# Mutating an antibody Fv against ClpS

The target was the ATP-dependent Clp protease adapter protein ClpS from the Rhizobium/Agrobacterium group.

Target sequence: MSDNETNLKPKLKIKPKLERPKLHKVILINDDYTPRDFVTLVLKAVFYMSEETGYRMMMTAHKLGTCVILVCAHDIAETKAKEATDLGKEAGFPLMFTTEPEE

Starting Fv, with heavy (HC) and light (LC) chains each numbered sequentially: VH: QVQLVQSGPEVKKPGTSMKISCKASGFTFTKLAIQWVRQARGQRLEWIGWIYAKDGKTNYAQKFQERVTITRDMSTSTAYMELSSLRSEDTAVYYCAAYIPSENDKYYWGQGTLVTVSS VL: DIQMTQSPSSLSASVGDRVTITCRASQSIYSLLNWYQQKPGRAPKLLIYAASRLQSGVPSRFSGSGSGTDFTLTISSLQPEDFATYYCQQYLSGRYTFGQGTKLEIK

Predicted structure:
């Protein structure tokens, strides 16, 4: 991006500014141990997905190794990823959600 | 096809330990979670614990936490369950089982191993 | 741990009968429940997963229903091979627990 910005600065403009905060992906990581229905339940509970959407996202991670669940602000992405991962940990499963910048 | 083959029956004295094996074949071992379940005659199935083959992490039922150790050997695709300080109530058939989500959530069970603890 | 309570503990029935077996969890397990059939001297066989989904190769006379804490296994018309012990098992927690079993016997 770095924009079409040049050294030209409109006289009356407040300096160019970065108005788009960097978004982050929340990523479901496939594992071969966590029951598929449990993964779907977490997607419904934490990410408010319908049963059908949760199943589809879970199957995407199953087939491709990962699935992007949500793209949002950094703090929200980290909170959601931790919440979902912690549900798996409390249940004794190795379920993992991670974050990375969207670029 | 996944197969789980367990070691043979054992007769043990109280206070000793037993260790049984579960050899897996027909699937990538690192993708298996091997669990252990036992059943005394006329009693319910009782979950003991499991091991994730990839990293060796375990999860044990509270009842067995102080006496059970579940391990695996990657080179032989084999899981082991050791139960110490045996008592007569530990007499049971012990099963290993594997859950495979990638095969329509199939469960595969070993043939069972009778462990008899008698004084 | 999540406790699973089955009812009845034993049941006598005739070939052709409709049979229901219930299972209650000590807390909501949503629909994360398996039903198993076990014959003497054999390992358990999975019949139903996700409370209501029939495992491949299981006859359609078996069905499951329920969610939350209360679950039912139904056999619509008993066959001779159905006399066995049946167990429910929760998988919301990775520390799995089983019901005490329901022994189904021929009358």
């Amino acid at each position: 991006m770095s924009d079409n910005e040049t050294n030209l600065k409109p006289k009356l403009k407040i300096k160019p500014k970065l108005e788009r905060p960097k978004l982050h992906k929340v990523i479901l990581i496939n594992d071969d141990y966590t029951p598929r229905d449990f993964v779907t339940l977490v997607l419904k509970a934490v990410f408010y997905m319908s049963e059908e959407t949760g199943y589809r996202m879970m199957m995407t991670a199953h087939k491709l190794g990962t699935c992007v669940i949500l793209v949002c602000a950094h703090d929200i992405a980290e909170t959601k990823a931790k919440e979902a991962t912690d549900l798996g940990k409390e249940a004794g499963f190795p379920l993992m959600f991670t974050t990375e910048p969207e670029e | 096809q996944v197969q789980l083959v367990q070691s043979g029956p054992e007769v043990k004295k109280p206070g000793t330990s037993m260790k049984i094996s579960c050899k897996a074949s027909g699937f990538t071992f690192t993708k298996l979670a091997i669990q252990w379940v036992r059943q005394a005659r006329g009693q319910r199935l009782e979950w003991i614990g499991w091991i994730y083959a990839k990293d060796g992490k375990t999860n044990y039922a509270q009842k067995f936490q102080e006496r059970v150790t579940i391990t695996r050997d990657m080179s032989t695709s084999t899981a082991y369950m050791e139960l110490s300080s045996l008592r007569s109530e530990d007499t049971a058939v012990y099963y290993c089982a594997a859950y495979i989500p990638s095969e329509n959530d199939k469960y595969y069970w070993g043939q069972g191993t009778l462990v008899t603890v008698s004084s | 741990d999540i406790q699973m309570t089955q009812s009845p503990s034993s049941l006598s029935a005739s070939v052709g009968d409709r049979v229901t077996i219930t299972c209650r969890a000590s807390q909501s397990i949503y629909s994360l429940l398996n039903w198993y059939q076990q014959k003497p001297g054999r390992a358990p066989k999975l019949l139903i997963y996700a409370a209501s989904r029939l495992q491949s190769g299981v006859p359609s006379r078996f069905s499951g229903s329920g969610s939350g804490t209360d679950f039912t296994l139904t056999i619509s018309s008993l066959q001779p091979e159905d006399f066995a012990t049946y167990y429910c098992q929760q998988y919301l927690s990775g520390r799995y627990t089983f019901g005490q079993g329901t022994k189904l016997e021929i009358k």

Structures and outcomes alike were computed, so verdicts on binding describe predicted interfaces, untested by experiment.

## The light chain beside target Phe38 and Phe93

The first design, LC G94A, was a far better predicted binder than the starting Fv. LC Ala94 retained a backbone hydrogen bond with target Ala91 and added contacts with target Gly92 and Phe93, while LC Tyr96 replaced HC Trp50 against that phenylalanine. The added methyl group may have filled a gap or steadied CDR-L3. The mutation was carried forward.

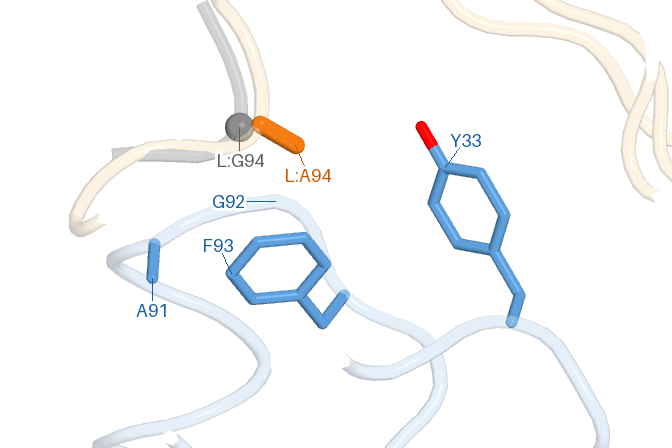
LC G94A, with the old residue in gray, the new one in orange, and target Tyr33, Ala91, Gly92 and Phe93 in blue. Dashes in these pictures mark polar contacts in a single prediction; some don't hold up in repeat predictions, and the text doesn't count them.

Adding LC Y49P/L92F was predicted to be helpful, and both mutations were kept. LC Phe92 reached target Leu41 as well as Phe38, extending the leucine's hydrophobic contact. In the framework, LC Tyr49 had only grazed target Asp37 and the proline made no lasting contact, but LC Arg53 gained a salt bridge to that aspartate. Either mutation could have been responsible.

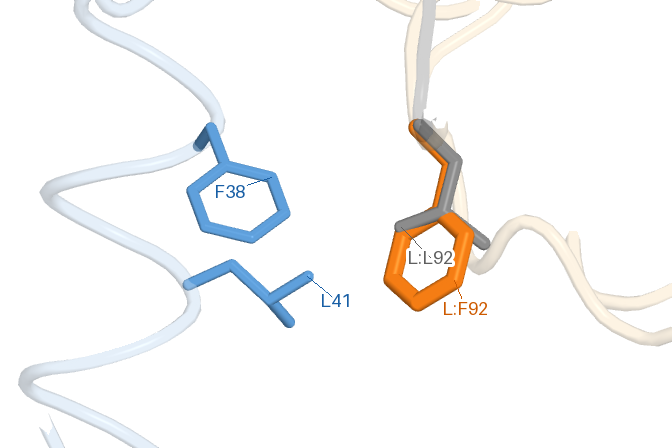
LC L92F beside target Phe38 and Leu41.

## Around target Pro35, Arg36 and Asp37

HC Y99Q gave a poorer predicted binder than the best design so far and was dropped. The tyrosine had rested against target Pro35, which glutamine scarcely reached, and the salt bridge from HC Asp105 to target Arg36 disappeared. Aromatic rings pair well with proline, and a flexible amide probably offered too little flat surface.

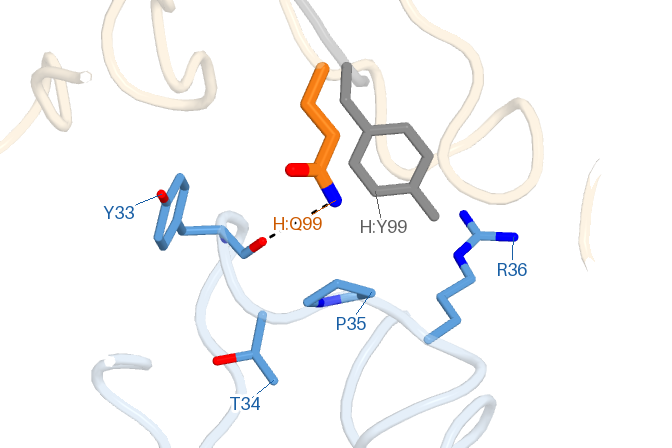
HC Y99Q with target Tyr33, Thr34, Pro35 and Arg36.

LC L32V was predicted to be very harmful. Leucine had lain against target Asp37 and Phe38, whereas valine merely brushed target Leu41, apparently too short to span the gap. HC Ser102 gained a backbone hydrogen bond to target Arg36, but the HC Asp105 salt bridge was again lost. Leucine stayed.

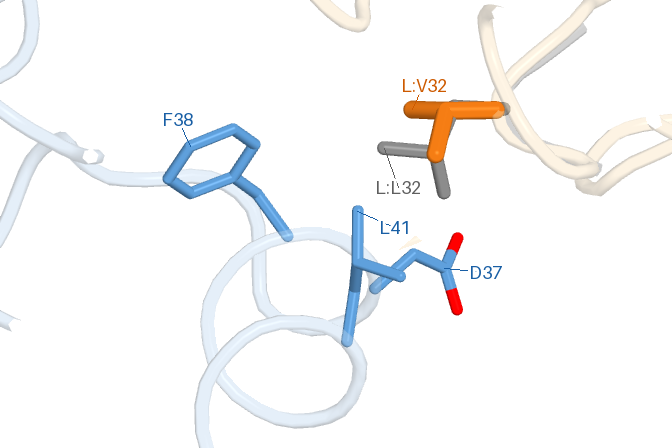
LC L32V near target Asp37, Phe38 and Leu41.

The LC L32S/A50V design was a far poorer predicted binder and was discarded. LC Ser32 hydrogen-bonded to target Asp37, and LC Val50 met that residue more fully than alanine had. However, LC position 32 no longer covered target Phe38, LC Tyr96 left target Phe93, and the HC Asp105 salt bridge broke. Both designs with a smaller residue at LC position 32 thus suggested a need for hydrophobic reach, although here the second mutation may have contributed.

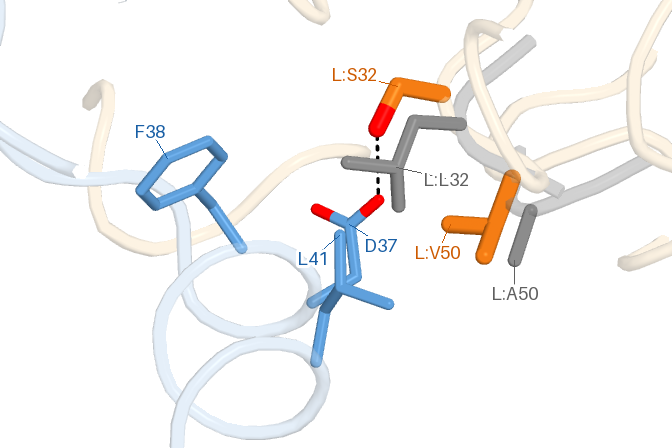
LC L32S/A50V with target Asp37, Phe38 and Leu41.

HC D105H was predicted to do considerable harm and was not kept. Histidine exchanged the salt bridge with target Arg36 for a hydrogen bond to target Asp37, and LC Tyr96 lost contact with target Phe93. A larger, mostly neutral ring seemed a poor substitute for a small carboxylate beside arginine.

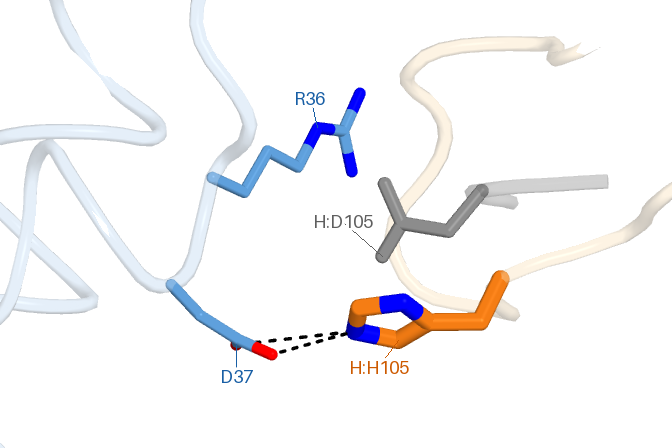
HC D105H beside target Arg36 and Asp37.

## The target loops bearing Tyr33 and Phe93

With HC K31N, the Fv became a poorer predicted binder, so lysine was retained. It had lain against target Asp32, while asparagine found no consistent partner. Lysine's length and positive charge may both have suited this acidic spot, although no salt bridge was seen.

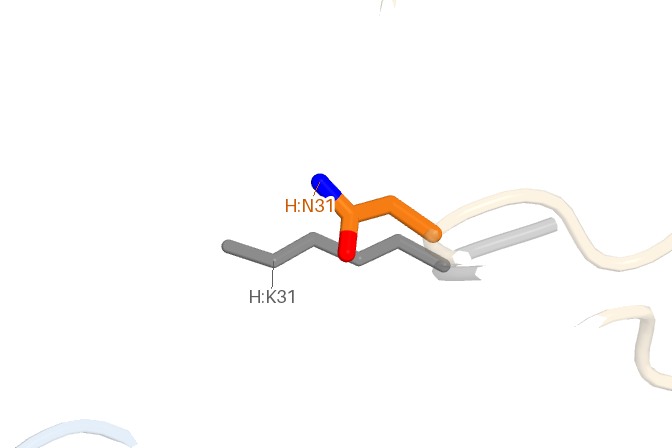
HC K31N, with the earlier binder superimposed on the new pose and no target residue near enough to draw.

HC Y52N was predicted to be harmless, though it did not displace the best design so far. Tyrosine had contacted target Tyr33 and Pro94. Asparagine gave up the proline but stayed against target Tyr33 and hydrogen-bonded to it, perhaps an even trade.

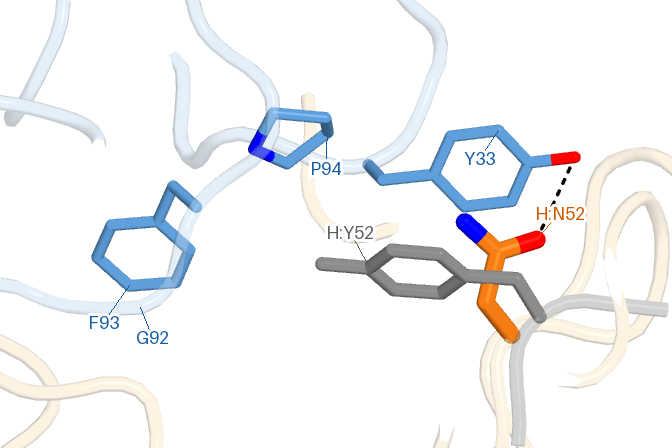
HC Y52N among target Tyr33, Gly92, Phe93 and Pro94.

LC Y91R produced a far poorer predicted binder and was rejected. Tyrosine had fitted against target Pro35 and Asp37, hydrogen-bonding to the latter. Arginine formed no salt bridge with that aspartate and only skimmed target Pro35 and Phe93. Contacts elsewhere with target Asp32, Tyr33 and Phe93 also vanished, suggesting that a flexible, charged side chain in this partly hydrophobic site unsettled the wider interface.

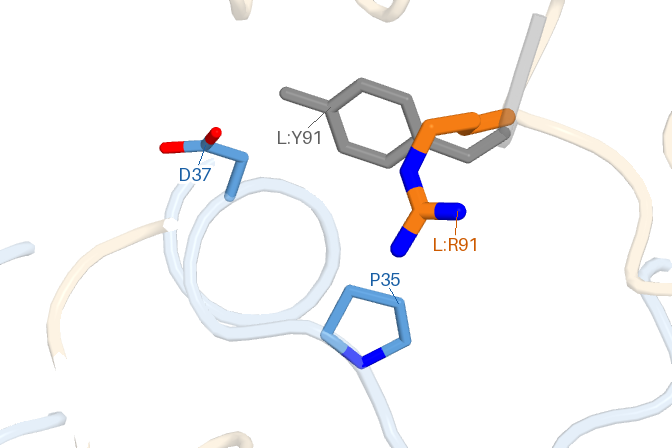
LC Y91R with target Pro35 and Asp37.

The pair HC Y52F/P101G was predicted to be neutral and was not adopted. HC Phe52 preserved the contacts with target Tyr33 and Pro94, so these did not require the hydroxyl. HC Gly101 replaced proline's packing against target Arg36 with a backbone hydrogen bond to the same residue.

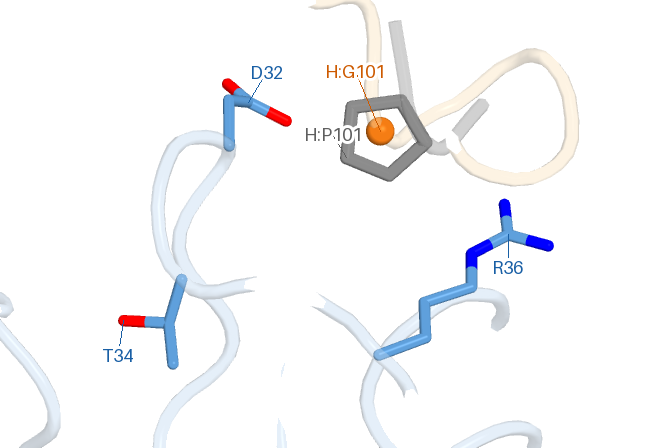
HC P101G near target Asp32, Thr34 and Arg36.

Combining HC Y52R with LC Y91F/Y96R gave a better predicted binder, which became the best design so far. HC Arg52 held target Tyr33 but released Pro94. LC Phe91, lacking the hydroxyl, traded target Pro35 and Asp37 for the rings of Phe38 and Phe93. LC Arg96 hydrogen-bonded to the backbone of target Ala91, where tyrosine had leaned on Phe93.

The changes spread further: HC Tyr99 gained packing and a hydrogen bond with target Tyr33, while HC Asp105 lost its salt bridge, which was evidently not indispensable. The aromatic cluster may have helped, but no single mutation could be credited.

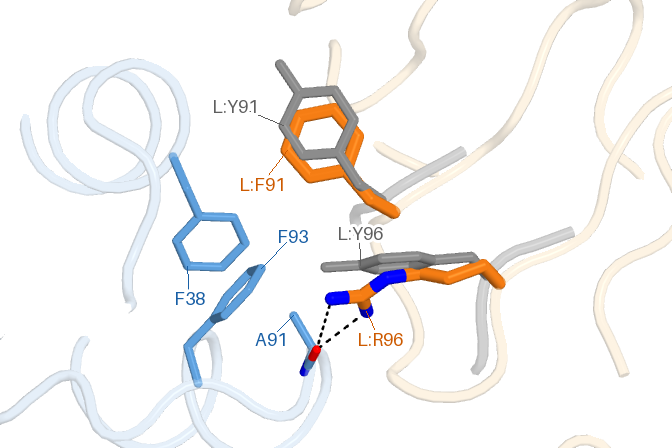
LC Y91F/Y96R with target Phe38, Ala91 and Phe93, the earlier binder superimposed on the new pose.

HC L32I/S102A together with LC R96Y was predicted to be harmful and was set aside. Both HC positions had been marginal contacts. Now HC Ile32 made a backbone hydrogen bond to target Tyr33, and HC Ala102 made one to target Arg36 while touching Asp32. Against this, LC Tyr96 lacked arginine's bond to target Ala91, HC Tyr99 released target Tyr33, and HC Trp50 left target Gly92. These losses apparently outweighed the gains.

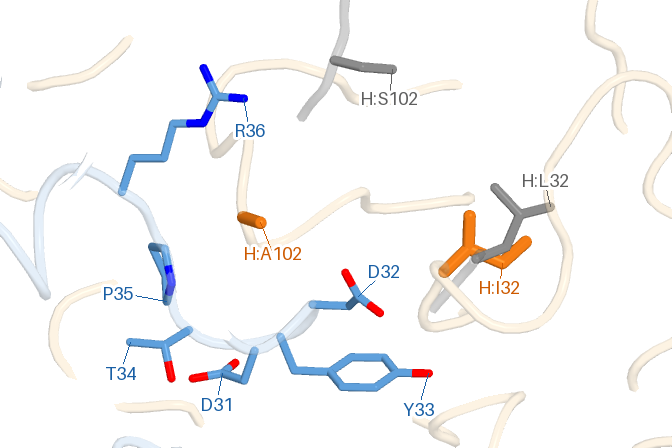
HC L32I/S102A along target Asp31 to Arg36, the earlier binder superimposed on the new pose.

## CDR-H3 and the neighbouring light-chain loops

The design joining HC P101R to LC L32M/R53S was a poorer predicted binder and went no further. HC Pro101 had contacted target Tyr33 and Arg36. Arginine added hydrogen bonds to target Asn30 and the backbones of Asp31 and Thr34, but brought positive charge close to target Arg36. LC Met32 kept leucine's contacts, whereas LC Ser53 lost the salt bridge to target Asp37. Either electrostatic change might have hurt, as might the separation of HC Tyr99 from target Tyr33, despite the return of the HC Asp105 salt bridge.

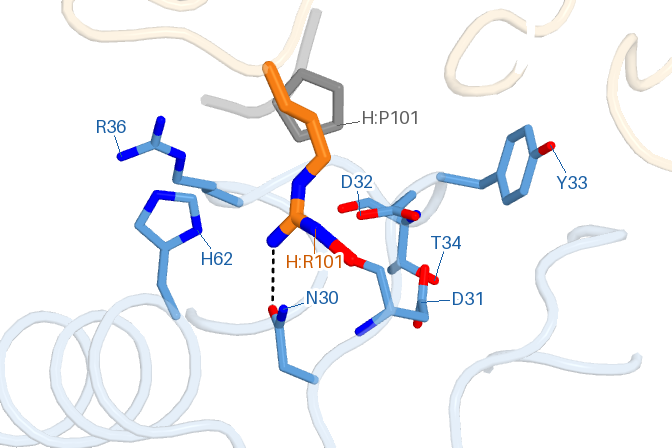
HC P101R with target Asn30 to Thr34, Arg36 and His62.

HC N104S with LC F91Y/F92G was predicted to be harmful, and none of the three was kept. HC Ser104 lost asparagine's hydrogen bond to target Arg36, and LC Tyr91 retained target Phe93 but not Phe38. LC Gly92 hardly engaged target Glu90 and Ala91, which phenylalanine had held by packing and a backbone hydrogen bond, respectively. The cost could not be assigned to one site.

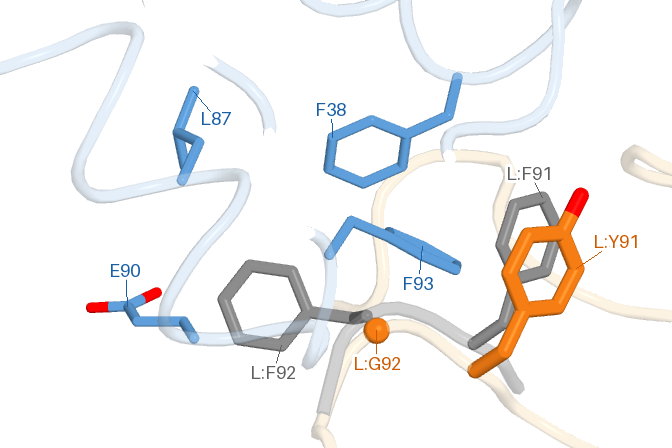
LC F91Y/F92G beside target Phe38, Leu87, Glu90 and Phe93.

HC N104E left predicted binding about the same. Glutamate turned the hydrogen bond with target Arg36 into a salt bridge and also bonded to target Tyr55. The cost of stripping water from a charged group may have cancelled those gains, and asparagine remained.

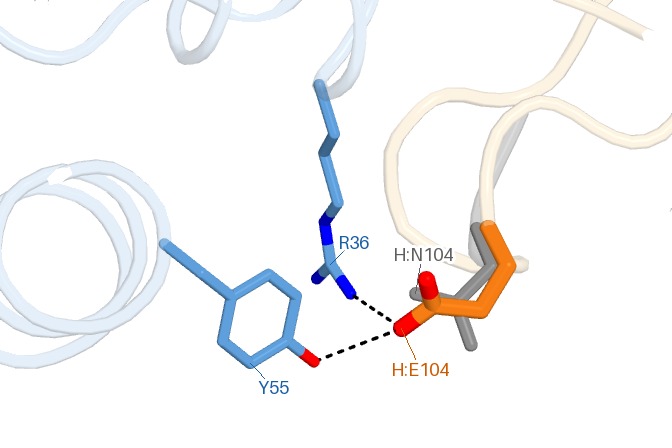
HC N104E with target Arg36 and Tyr55.

HC S102Q was predicted to be harmless but was not carried forward. Serine had only brushed target Arg36 and His62, while the longer glutamine hydrogen-bonded to the side chain and backbone of target Asp32. The contacts did not explain why this brought no benefit.

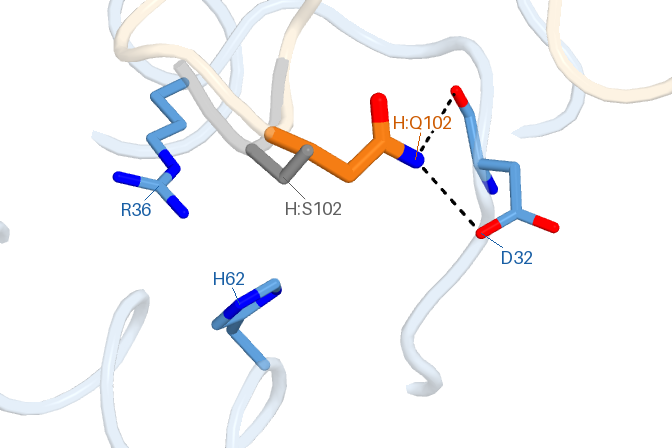
HC S102Q near target Asp32, Arg36 and His62.

HC D105Y made a far poorer predicted binder, so aspartate stayed. Even without its salt bridge, it had nestled against target Pro35 and Arg36 and hydrogen-bonded to the backbones of Arg36 and Asp37. Tyrosine instead contacted target Pro35, Asp37 and Phe38, bonding to the last one's backbone, while HC Tyr99 and HC Pro101 lost their hydrogen bonds to the target. As with histidine, a bulky ring seemed unable to replace a compact carboxylate.

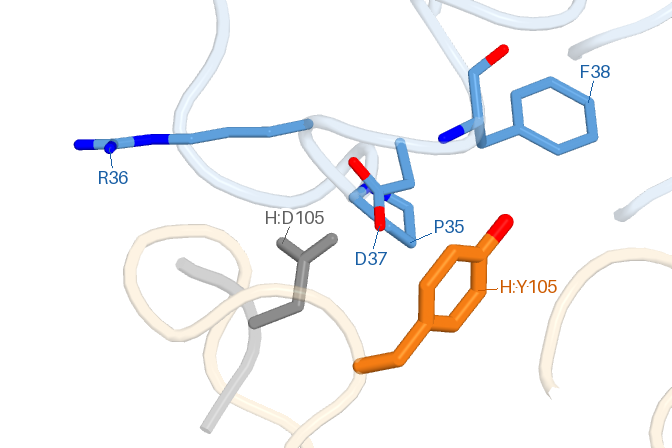
HC D105Y with target Pro35, Arg36, Asp37 and Phe38.

HC Y99F was predicted to be neutral and left the best design so far in place. Phenylalanine lost both the packing and the hydrogen bond with target Tyr33 but remained against Pro35, and HC Pro101 gained contacts nearby. Compared with glutamine, tried in an earlier background, this suggested that the ring mattered more than its hydroxyl.

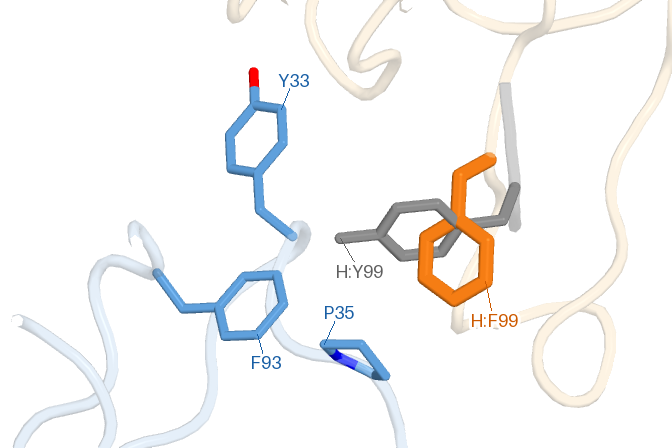
HC Y99F among target Tyr33, Pro35 and Phe93.

## The whole interface

The best design overall carried HC Y52R and LC Y49P/Y91F/L92F/G94A/Y96R. It was a far better predicted binder than the starting Fv, and its interface was modelled with confidence.

Final sequence: VH: QVQLVQSGPEVKKPGTSMKISCKASGFTFTKLAIQWVRQARGQRLEWIGWIRAKDGKTNYAQKFQERVTITRDMSTSTAYMELSSLRSEDTAVYYCAAYIPSENDKYYWGQGTLVTVSS VL: DIQMTQSPSSLSASVGDRVTITCRASQSIYSLLNWYQQKPGRAPKLLIPAASRLQSGVPSRFSGSGSGTDFTLTISSLQPEDFATYYCQQFFSARRTFGQGTKLEIK

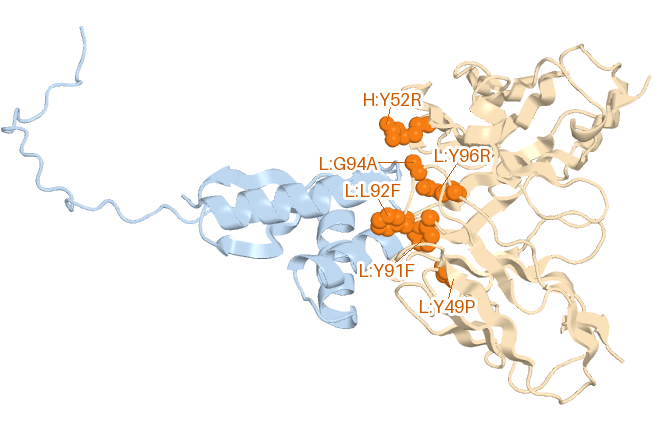
The final complex, with ClpS in pale blue, the Fv in pale orange and the mutated side chains as orange spheres.

Around target Phe38, Leu41 and Phe93, the predictions favored hydrophobic coverage: leucine's reach at LC position 32, an aromatic ring at LC 91, and alanine over glycine at LC 94, the only gain traced to a single mutation. LC Phe92 and LC Arg96 engaged the target backbone at Ala91, and LC Arg53 paired with target Asp37, although support for these came only from combined mutations.

Along target Asp32 to Asp37, they favored lysine at HC position 31, an aromatic ring at HC 99 and a small acidic side chain at HC 105. HC positions 52, 102 and 104 allowed some variation.

The changes to avoid, by these predictions, were smaller side chains at LC position 32, arginine at LC 91 and rings at HC 105. Extra hydrogen bonds alone did not reliably improve predicted binding, especially when established contacts were lost in exchange.